# Mutations in a minibinder designed against a Rhodospirillales thioesterase

The target is a thioesterase from Rhodospirillales, a member of an enzyme class that hydrolyzes thioester bonds. The binder is a helical miniprotein of 74 residues.

Target sequence: MSQPMNEQSPTIDTTRAETFRHWTPVTLRFSDQDSMGHINNVSYGAFVEAGRNAFVTQYLKPDTHPGIDFVLARVTIDFRAEMHYPGTIDVGTCIKRIGNSSITIGTGIFKDGVLHATAESTNVFIDLGTRKSCPVPADIRSELERLLIEAAGV

Starting binder: MSRVLAELRAFAATGETSYTAFLAFLEERYGVDLSGREAWILYAYIPGVYSEERLREFRPDYERALRELREAAQ

Here is the predicted structure of the unmutated complex.
Amino acid sequence: MSQPMNEQSPTIDTTRAETFRHWTPVTLRFSDQDSMGHINNVSYGAFVEAGRNAFVTQYLKPDTHPGIDFVLARVTIDFRAEMHYPGTIDVGTCIKRIGNSSITIGTGIFKDGVLHATAESTNVFIDLGTRKSCPVPADIRSELERLLIEAAGV
Amino acid sequence: MSRVLAELRAFAATGETSYTAFLAFLEERYGVDLSGREAWILYAYIPGVYSEERLREFRPDYERALRELREAAQ
């Protein structure tokens, strides 16, 4: 059962570490672990946020667009393998899709080369004057399109 | 053994297993902007990251990435 989309749509596979160019280290804390010896599912949200914030700061540069806000609308996390304290995790972040007024940021959470979770974060650009969604600013769109091509070329 | 291979083995011998530590090592030592694919493949050849079967799949990419490091070290 195939979906005949356009032939040039990029495919972004966040389960492969080779997809990611932007990486954020996060040191696990004992308190991230639940009483069953697994990293608490709630903690994964913080790991995703750490990668997203670093990515947004580097590429979206909110100071250049003071009349526009960038709002997290949705996050989805797929838990793929149990993870344990201690150690440092490697949070990969990439662009997956660029819509008219929104972008989807992809995340892969790895520990010692093993994938533990993937996530998608949908973020919307908001005009502060109208409080309504607005198009992705052209300079940001151009940067994100370059990054999307790099992630798809894996 | 080339200088690059000796340095990659020295990194592996430190017990540093995180990919972000490996990226910092590459930046500090070589200063090159490898693609995310190339950097990860170099990392995957450190023992314990990929199985032997998976390593065989990426052999040509690994050799290409290693050549780029050798050129940068000159």

The site combines strand residues Trp23, Pro25, Thr88 and Asp90 of the target with its helical Ala17 and Glu18 and its loop residues Arg16, Phe20, Arg21, Asp112 and Gly113. All structures and outcomes here are computational predictions, untested by experiment.

Every mutation is in the binder, and target residues are labelled as such. Each mutant is built on and compared with the current lead, initially the starting binder.

## Phenylalanine in place of Tyr19, tyrosine in place of Arg54

This mutant is a poorer predicted binder. Tyr19, in helix 2, lies against target Trp23 and Asp90 and makes a backbone hydrogen bond to the latter. Phenylalanine keeps the ring but lacks the hydroxyl, while Tyr54 removes a helix 4 charge near target Arg16. Despite that possible relief of repulsion, no reliable binding arrangement emerges.

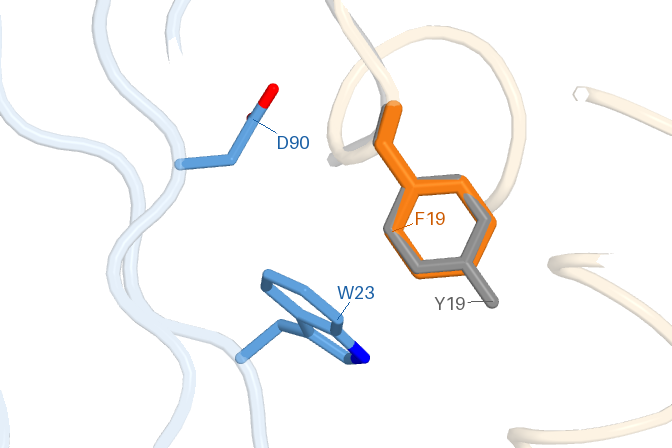
Phenylalanine in place of Tyr19 beside target Trp23 and Asp90, with the old side chain gray, the new one orange and target residues blue. Each close-up shows one of several predicted models, with close polar atoms joined by dashes; the discussion ignores those that don't recur across predictions.

## Tyrosine in place of Arg37, arginine in place of Trp40

These helix 3 mutations are predicted to destabilize the complex. Trp40 spreads over target Ala17, Glu18, Trp23 and Gly113, a surface that flexible, charged arginine probably covers less well. Removing the charge of Arg37 near target Arg16 does not secure a definite placement.

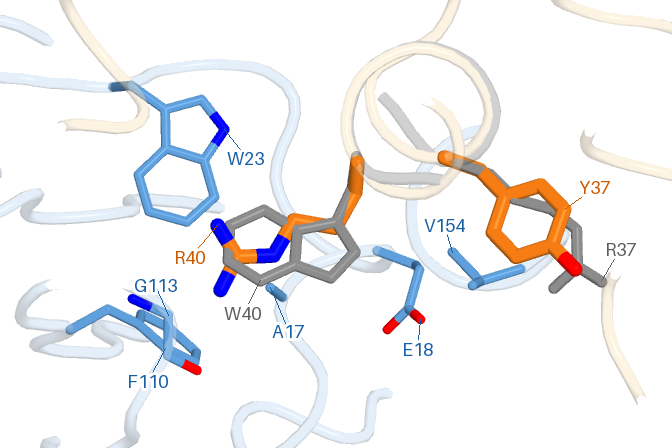
Arg40 and Tyr37, laid onto the earlier pose, with target Ala17, Glu18, Trp23 and Gly113.

## Methionine in place of Leu23 and Tyr43, isoleucine in place of Arg54, histidine in place of Phe58

The combination is expected to hurt. Leu23 rests on target Trp23, Tyr43 grazes target Asp112 and Gly113, and Phe58 grazes target Arg16 and Glu18. Reshaping these contacts along with position 54 leaves the docking uncertain, with no single cause identifiable.

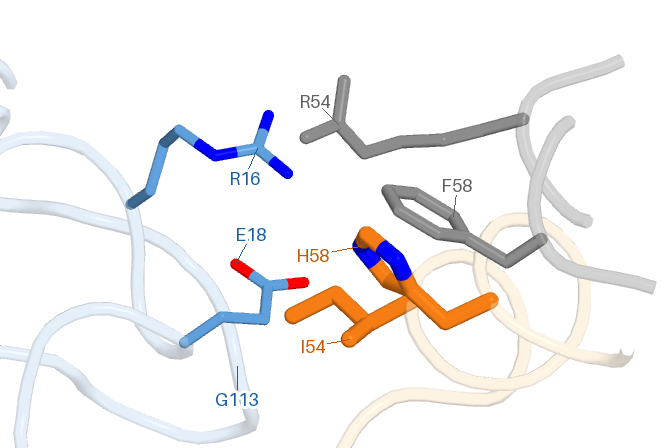
His58 and Ile54 with target Arg16, Glu18 and Gly113.

## Tryptophan in place of Tyr19, serine in place of Thr20

A poorer predicted binder results, with no dependable orientation. Thr20 hydrogen-bonds to target Asp90 and fits against target Trp23 and Pro25. Serine retains the hydroxyl but loses a methyl group, and the larger ring next door may disturb the backbone bonds to target Asp90.

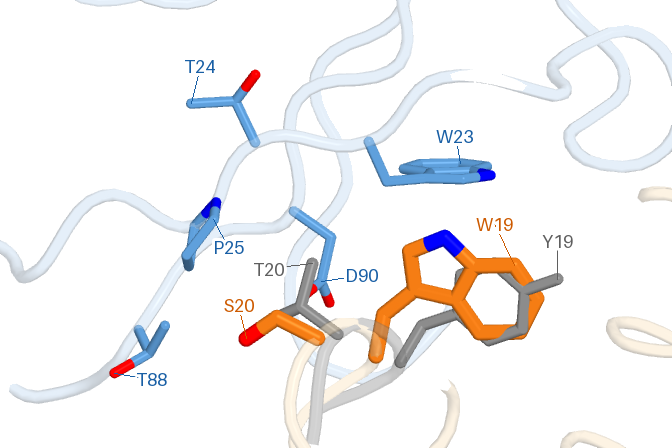
Ser20 and Trp19, laid onto the earlier pose, with target Trp23, Pro25 and Asp90.

## Proline in place of Gly36 and Ser51

The prolines are predicted to destabilize the complex. Gly36, in helix 3, sits lightly against target Phe20 and Arg21, whereas loop residue Ser51 has no lasting contact. Proline restricts the backbone and removes its amide hydrogen, which could explain why the mutant cannot be placed reliably.

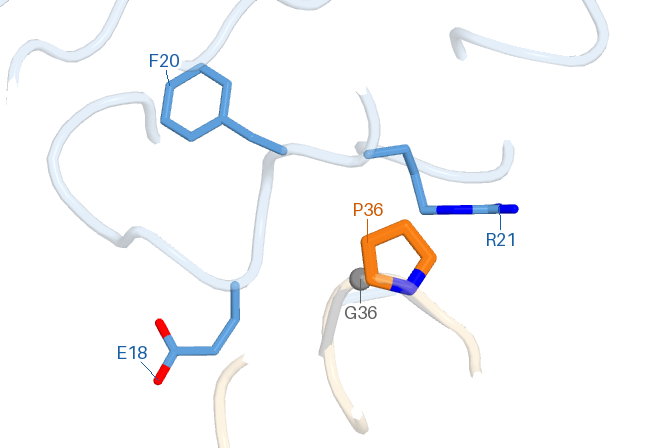
Pro36, laid onto the earlier pose, with target Glu18, Phe20 and Arg21.

## Glutamine in place of Asp33, isoleucine in place of Ser35, valine in place of Arg54, lysine in place of Glu57

This set is expected to hurt, and its binding mode is unresolved. Asp33 and Glu57 have no persistent target partners, and Ser35 only brushes target Arg21. Valine removes the charge near target Arg16, though Lys57 adds another a helical turn away.

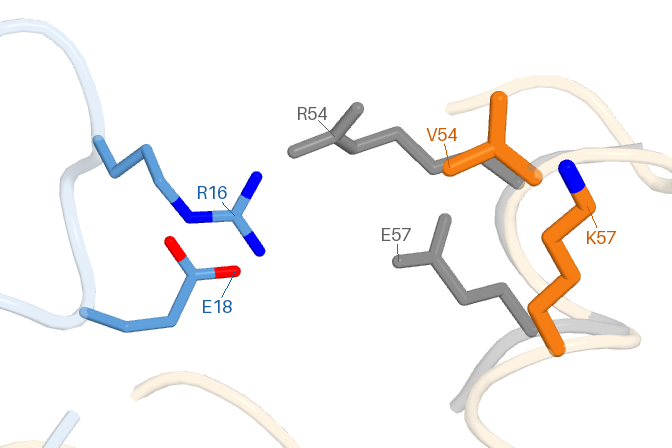
Val54 and Lys57, laid onto the earlier pose, with target Arg16 and Glu18.

## Alanine in place of Tyr19, tryptophan in place of Leu23, phenylalanine in place of Arg37, lysine in place of Arg54

The mutant is a poorer predicted binder and finds no settled position. Alanine strips one ring from beside target Trp23, while tryptophan adds bulk where leucine fitted. Of the two arginines near target Arg16, only position 54 keeps its charge. Disrupted packing is a plausible cause.

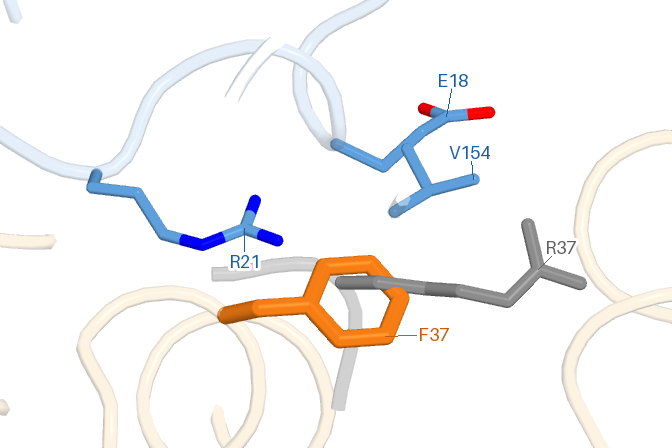
Phe37 with target Glu18, Arg21 and Val154.

## Phenylalanine in place of Tyr50, valine in place of Glu57

Together these are predicted to destabilize the complex, leaving its geometry in doubt. Phenylalanine cannot make the hydrogen bond from loop residue Tyr50 to target Glu18. Position 57 has no regular contact, but valine suits helices poorly, so either mutation could contribute.

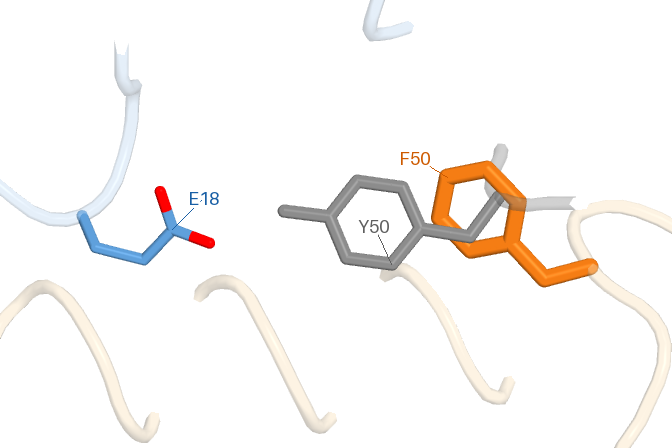
Phe50, laid onto the earlier pose, with target Glu18.

## Tyrosine in place of Ser18, glycine in place of Arg37

The pair is expected to hurt. Ser18, just before helix 2, nestles against target Thr88, where a ring may be too large. Glycine removes a charge near target Arg16 but may loosen helix 3. No convincing docked structure remains.

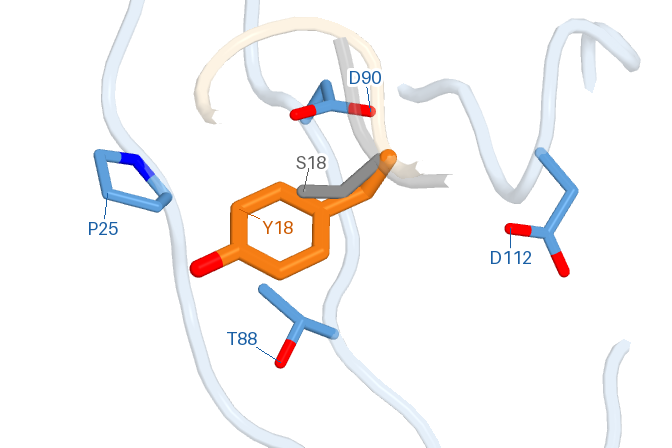
Tyr18 with target Pro25, Thr88, Asp90 and Asp112.

## Glutamate in place of Met1 and Tyr50

This mutant is a better predicted binder and becomes the current lead. Neither glutamate contacts the target consistently. The hydrogen bonds from Tyr50 to target Glu18 and from Thr17 to target Asp112 disappear, as does the unfavorable proximity of Arg37 to target Arg16.

In this lead, Arg54 forms a salt bridge with target Glu18, and Asp33 forms one with target Arg21. Better charge pairing may account for the gain, and the Tyr50 hydrogen bond appears dispensable.

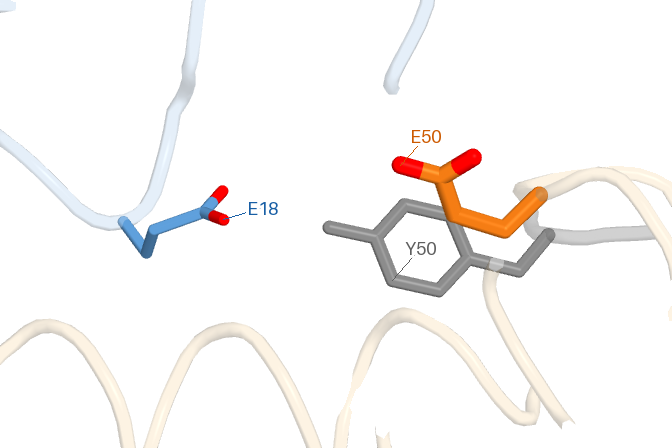
Glutamate in place of Tyr50, with target Glu18.

## Alanine in place of Val49, asparagine in place of Arg54

These mutations are predicted to destabilize the complex severely, and no clear pose survives. Although close to a like charge, Arg54 lies along target Arg16 while pairing with target Glu18. Short, neutral asparagine cannot form that salt bridge. Alanine also trims a slight loop contact with target Asp112 and Gly113.

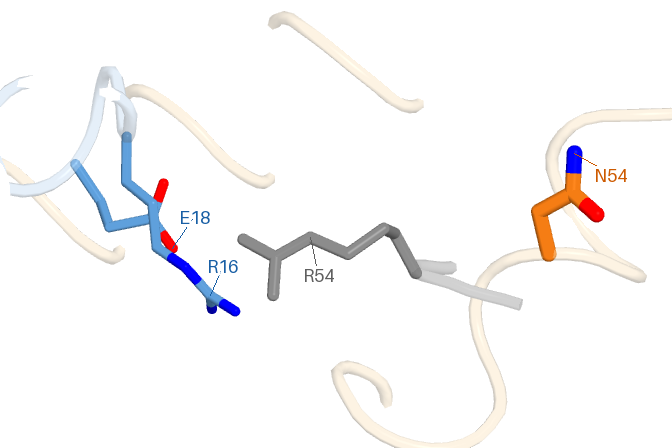
Asn54, laid onto the earlier pose, with target Arg16 and Glu18.

## Isoleucine in place of Leu23, Leu34 and Gly36, glutamate in place of Tyr43

The result is a much poorer predicted binder of uncertain placement. Isoleucine changes the shape presented to target Trp23 at position 23 and to target Arg21 at position 34. At position 36 it may crowd target Glu18, Phe20 and Arg21, while Glu43 could repel target Asp112.

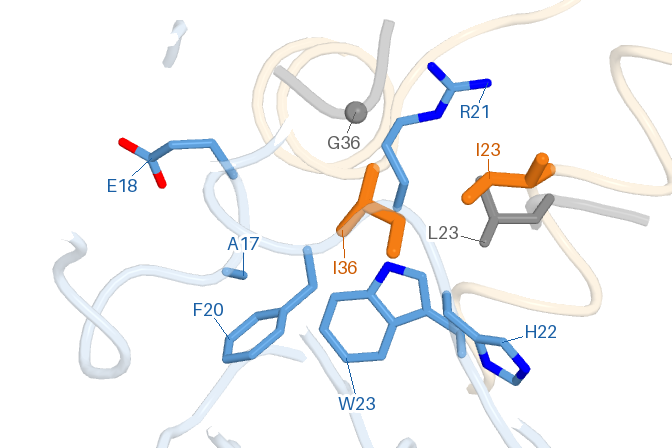
Ile36 and Ile23, laid onto the earlier pose, with target Glu18, Phe20, Arg21 and Trp23.

## Leucine in place of Thr17, histidine in place of Tyr19, aspartate in place of Val49, methionine in place of Glu57

This combination is expected to hurt greatly, with no trustworthy docking. Histidine offers target Trp23 a smaller, more polar ring. Thr17 and Val49 both skim target Asp112, which is unlikely to welcome leucine or another acid. Methionine removes a charge that lightly meets target Arg16.

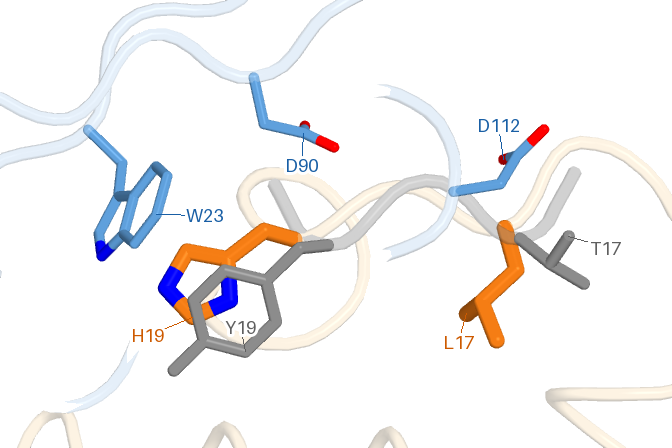
His19 and Leu17, laid onto the earlier pose, with target Trp23, Asp90 and Asp112.

## Asparagine in place of Asp33, alanine in place of Val49

Modest as they look, these loop mutations are predicted to destabilize the complex sharply and leave it ill defined. Asparagine keeps the shape of Asp33 but lacks the charge that pairs with target Arg21. Ala49 also appeared in the unfavorable Asn54 mutant, so the lost salt bridge may not be the cause.

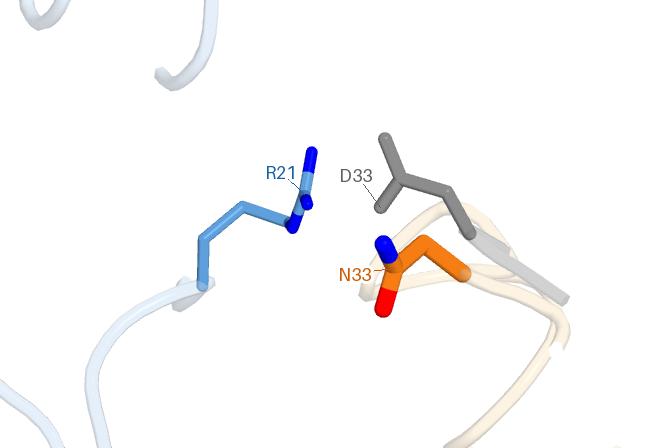
Asn33, laid onto the earlier pose, with target Arg21.

## Glutamate in place of Leu34, methionine in place of Trp40, tryptophan in place of Glu57, histidine in place of Phe58

This is a far poorer predicted binder, lacking a consistent orientation. Methionine probably cannot match the flat surface that Trp40 lays over target Ala17, Glu18 and Gly113. The other mutations alter marginal contacts with target Arg21, Arg16 and Glu18, respectively.

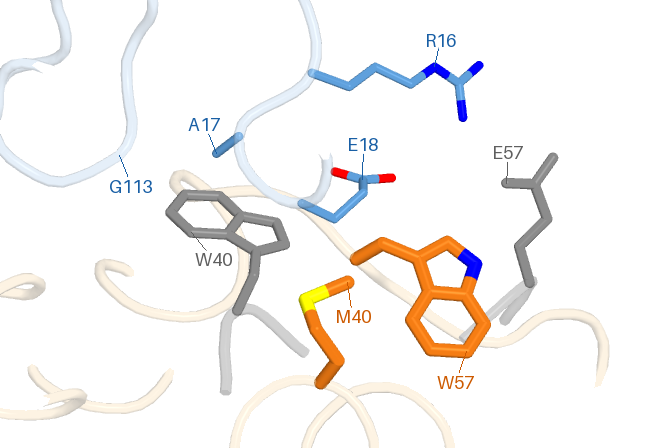
Met40 and Trp57, laid onto the earlier pose, with target Arg16, Ala17, Glu18 and Gly113.

## Arginine in place of Glu28, alanine in place of Ile41

The pair is predicted to stabilize the complex strongly and is carried into the current lead. Neither position, in helices 2 and 3, holds a target contact before or after. Glu57 even moves near the like charge of target Glu18. The contacts do not explain the gain, which may arise within the binder's own fold.

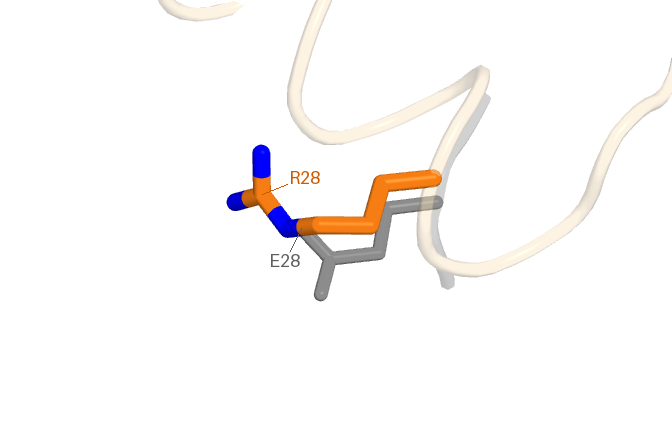
Arginine in place of Glu28, with no target residue near enough to draw.

## Asparagine in place of Thr17, glutamine in place of Tyr19, glutamate in place of Ser35, alanine in place of Gly36

These mutations are expected to hurt substantially, and the binder's position becomes indeterminate. Thr17 again hydrogen-bonds to target Asp112 in the current lead, and asparagine changes that geometry. Glutamine removes the ring beside target Trp23, while Glu35 and Ala36 add bulk near target Arg21.

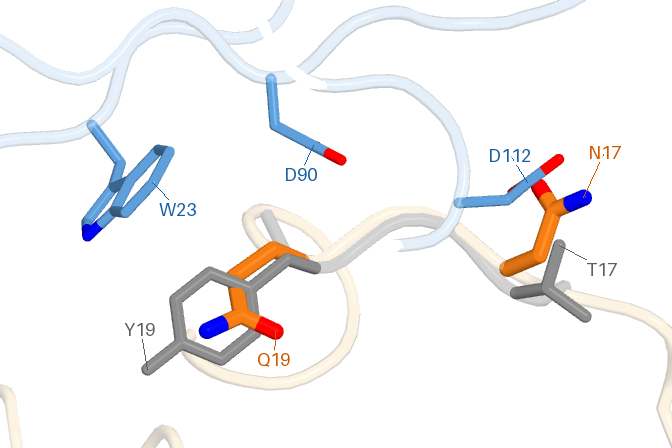
Gln19 and Asn17, laid onto the earlier pose, with target Trp23, Asp90 and Asp112.

## Aspartate in place of Glu7, threonine in place of Ser35, tyrosine in place of Pro47, arginine in place of Glu68

The mutant is a much better predicted binder and takes over as the current lead. Thr35 brushes target Arg21 as serine did, and the other three positions make no sustained contact.

Elsewhere, Ser18 trades its contact with target Thr88 for a hydrogen bond to target Asp90. Tyr43 gains a hydrogen bond to the backbone of target Gly113, Thr17 settles against target Asp112, and Glu57 leaves target Glu18. Replacing a helix 3 proline may ease this adjustment, but no mutation is tested alone.

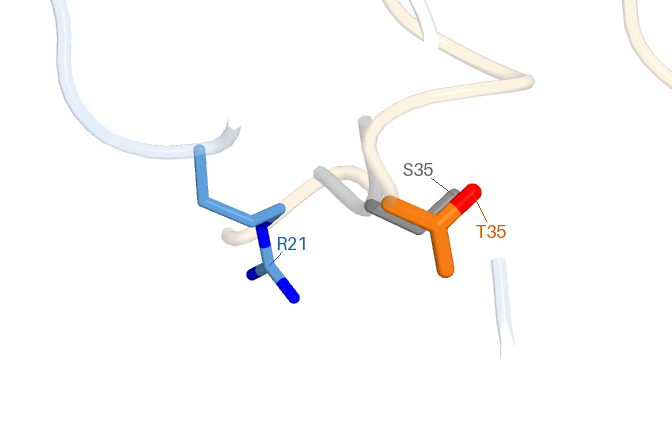
Threonine in place of Ser35, with target Arg21.

## The final design and what the target favors

The best design overall carries Glu1, Asp7, Arg28, Thr35, Ala41, Tyr47, Glu50 and Arg68. It is a far better predicted binder than the start, with a confidently modelled interface.

Final binder: ESRVLADLRAFAATGETSYTAFLAFLERRYGVDLTGREAWALYAYIYGVESEERLREFRPDYERALRRLREAAQ

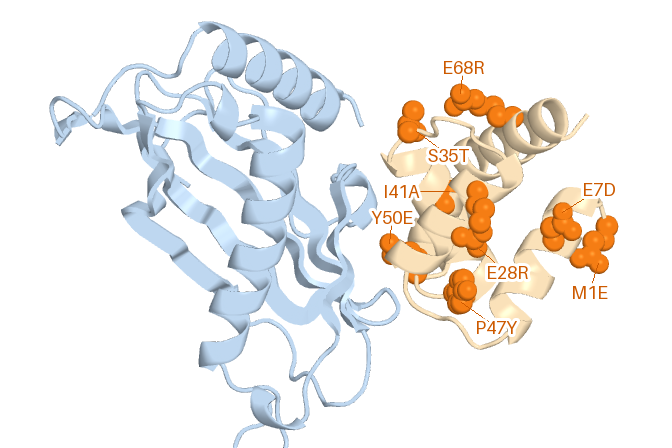
The final complex, with the target pale blue, the binder pale orange and side chains that differ from the start as orange spheres.

The predictions favor tyrosine at binder position 19 and leucine at 23 against target Trp23, with tryptophan at 40 covering target Ala17, Glu18 and Gly113. Small hydroxyl-bearing residues suit the target's acids: Thr17 bonds to target Asp112, and Ser18 and Thr20 to target Asp90. Tyr43 reaches the backbone of target Gly113.

Complementary charges complete the modelled interface. Asp33 pairs with target Arg21, aided by a backbone hydrogen bond from Leu34. Arg37 and Arg54 both pair with target Glu18, against which Phe58 also rests, and Arg37 touches target Val154. Like charges are tolerated between Arg54 and target Arg16 and between Glu50 and target Glu18.

The predictions argue against replacing Tyr19, Leu23, Asp33, Arg37, Trp40 or Arg54, enlarging Gly36, or altering Val49, although each warning rests on combined mutations. They favor preserving the main contacts while varying peripheral positions, where most of the retained mutations lie.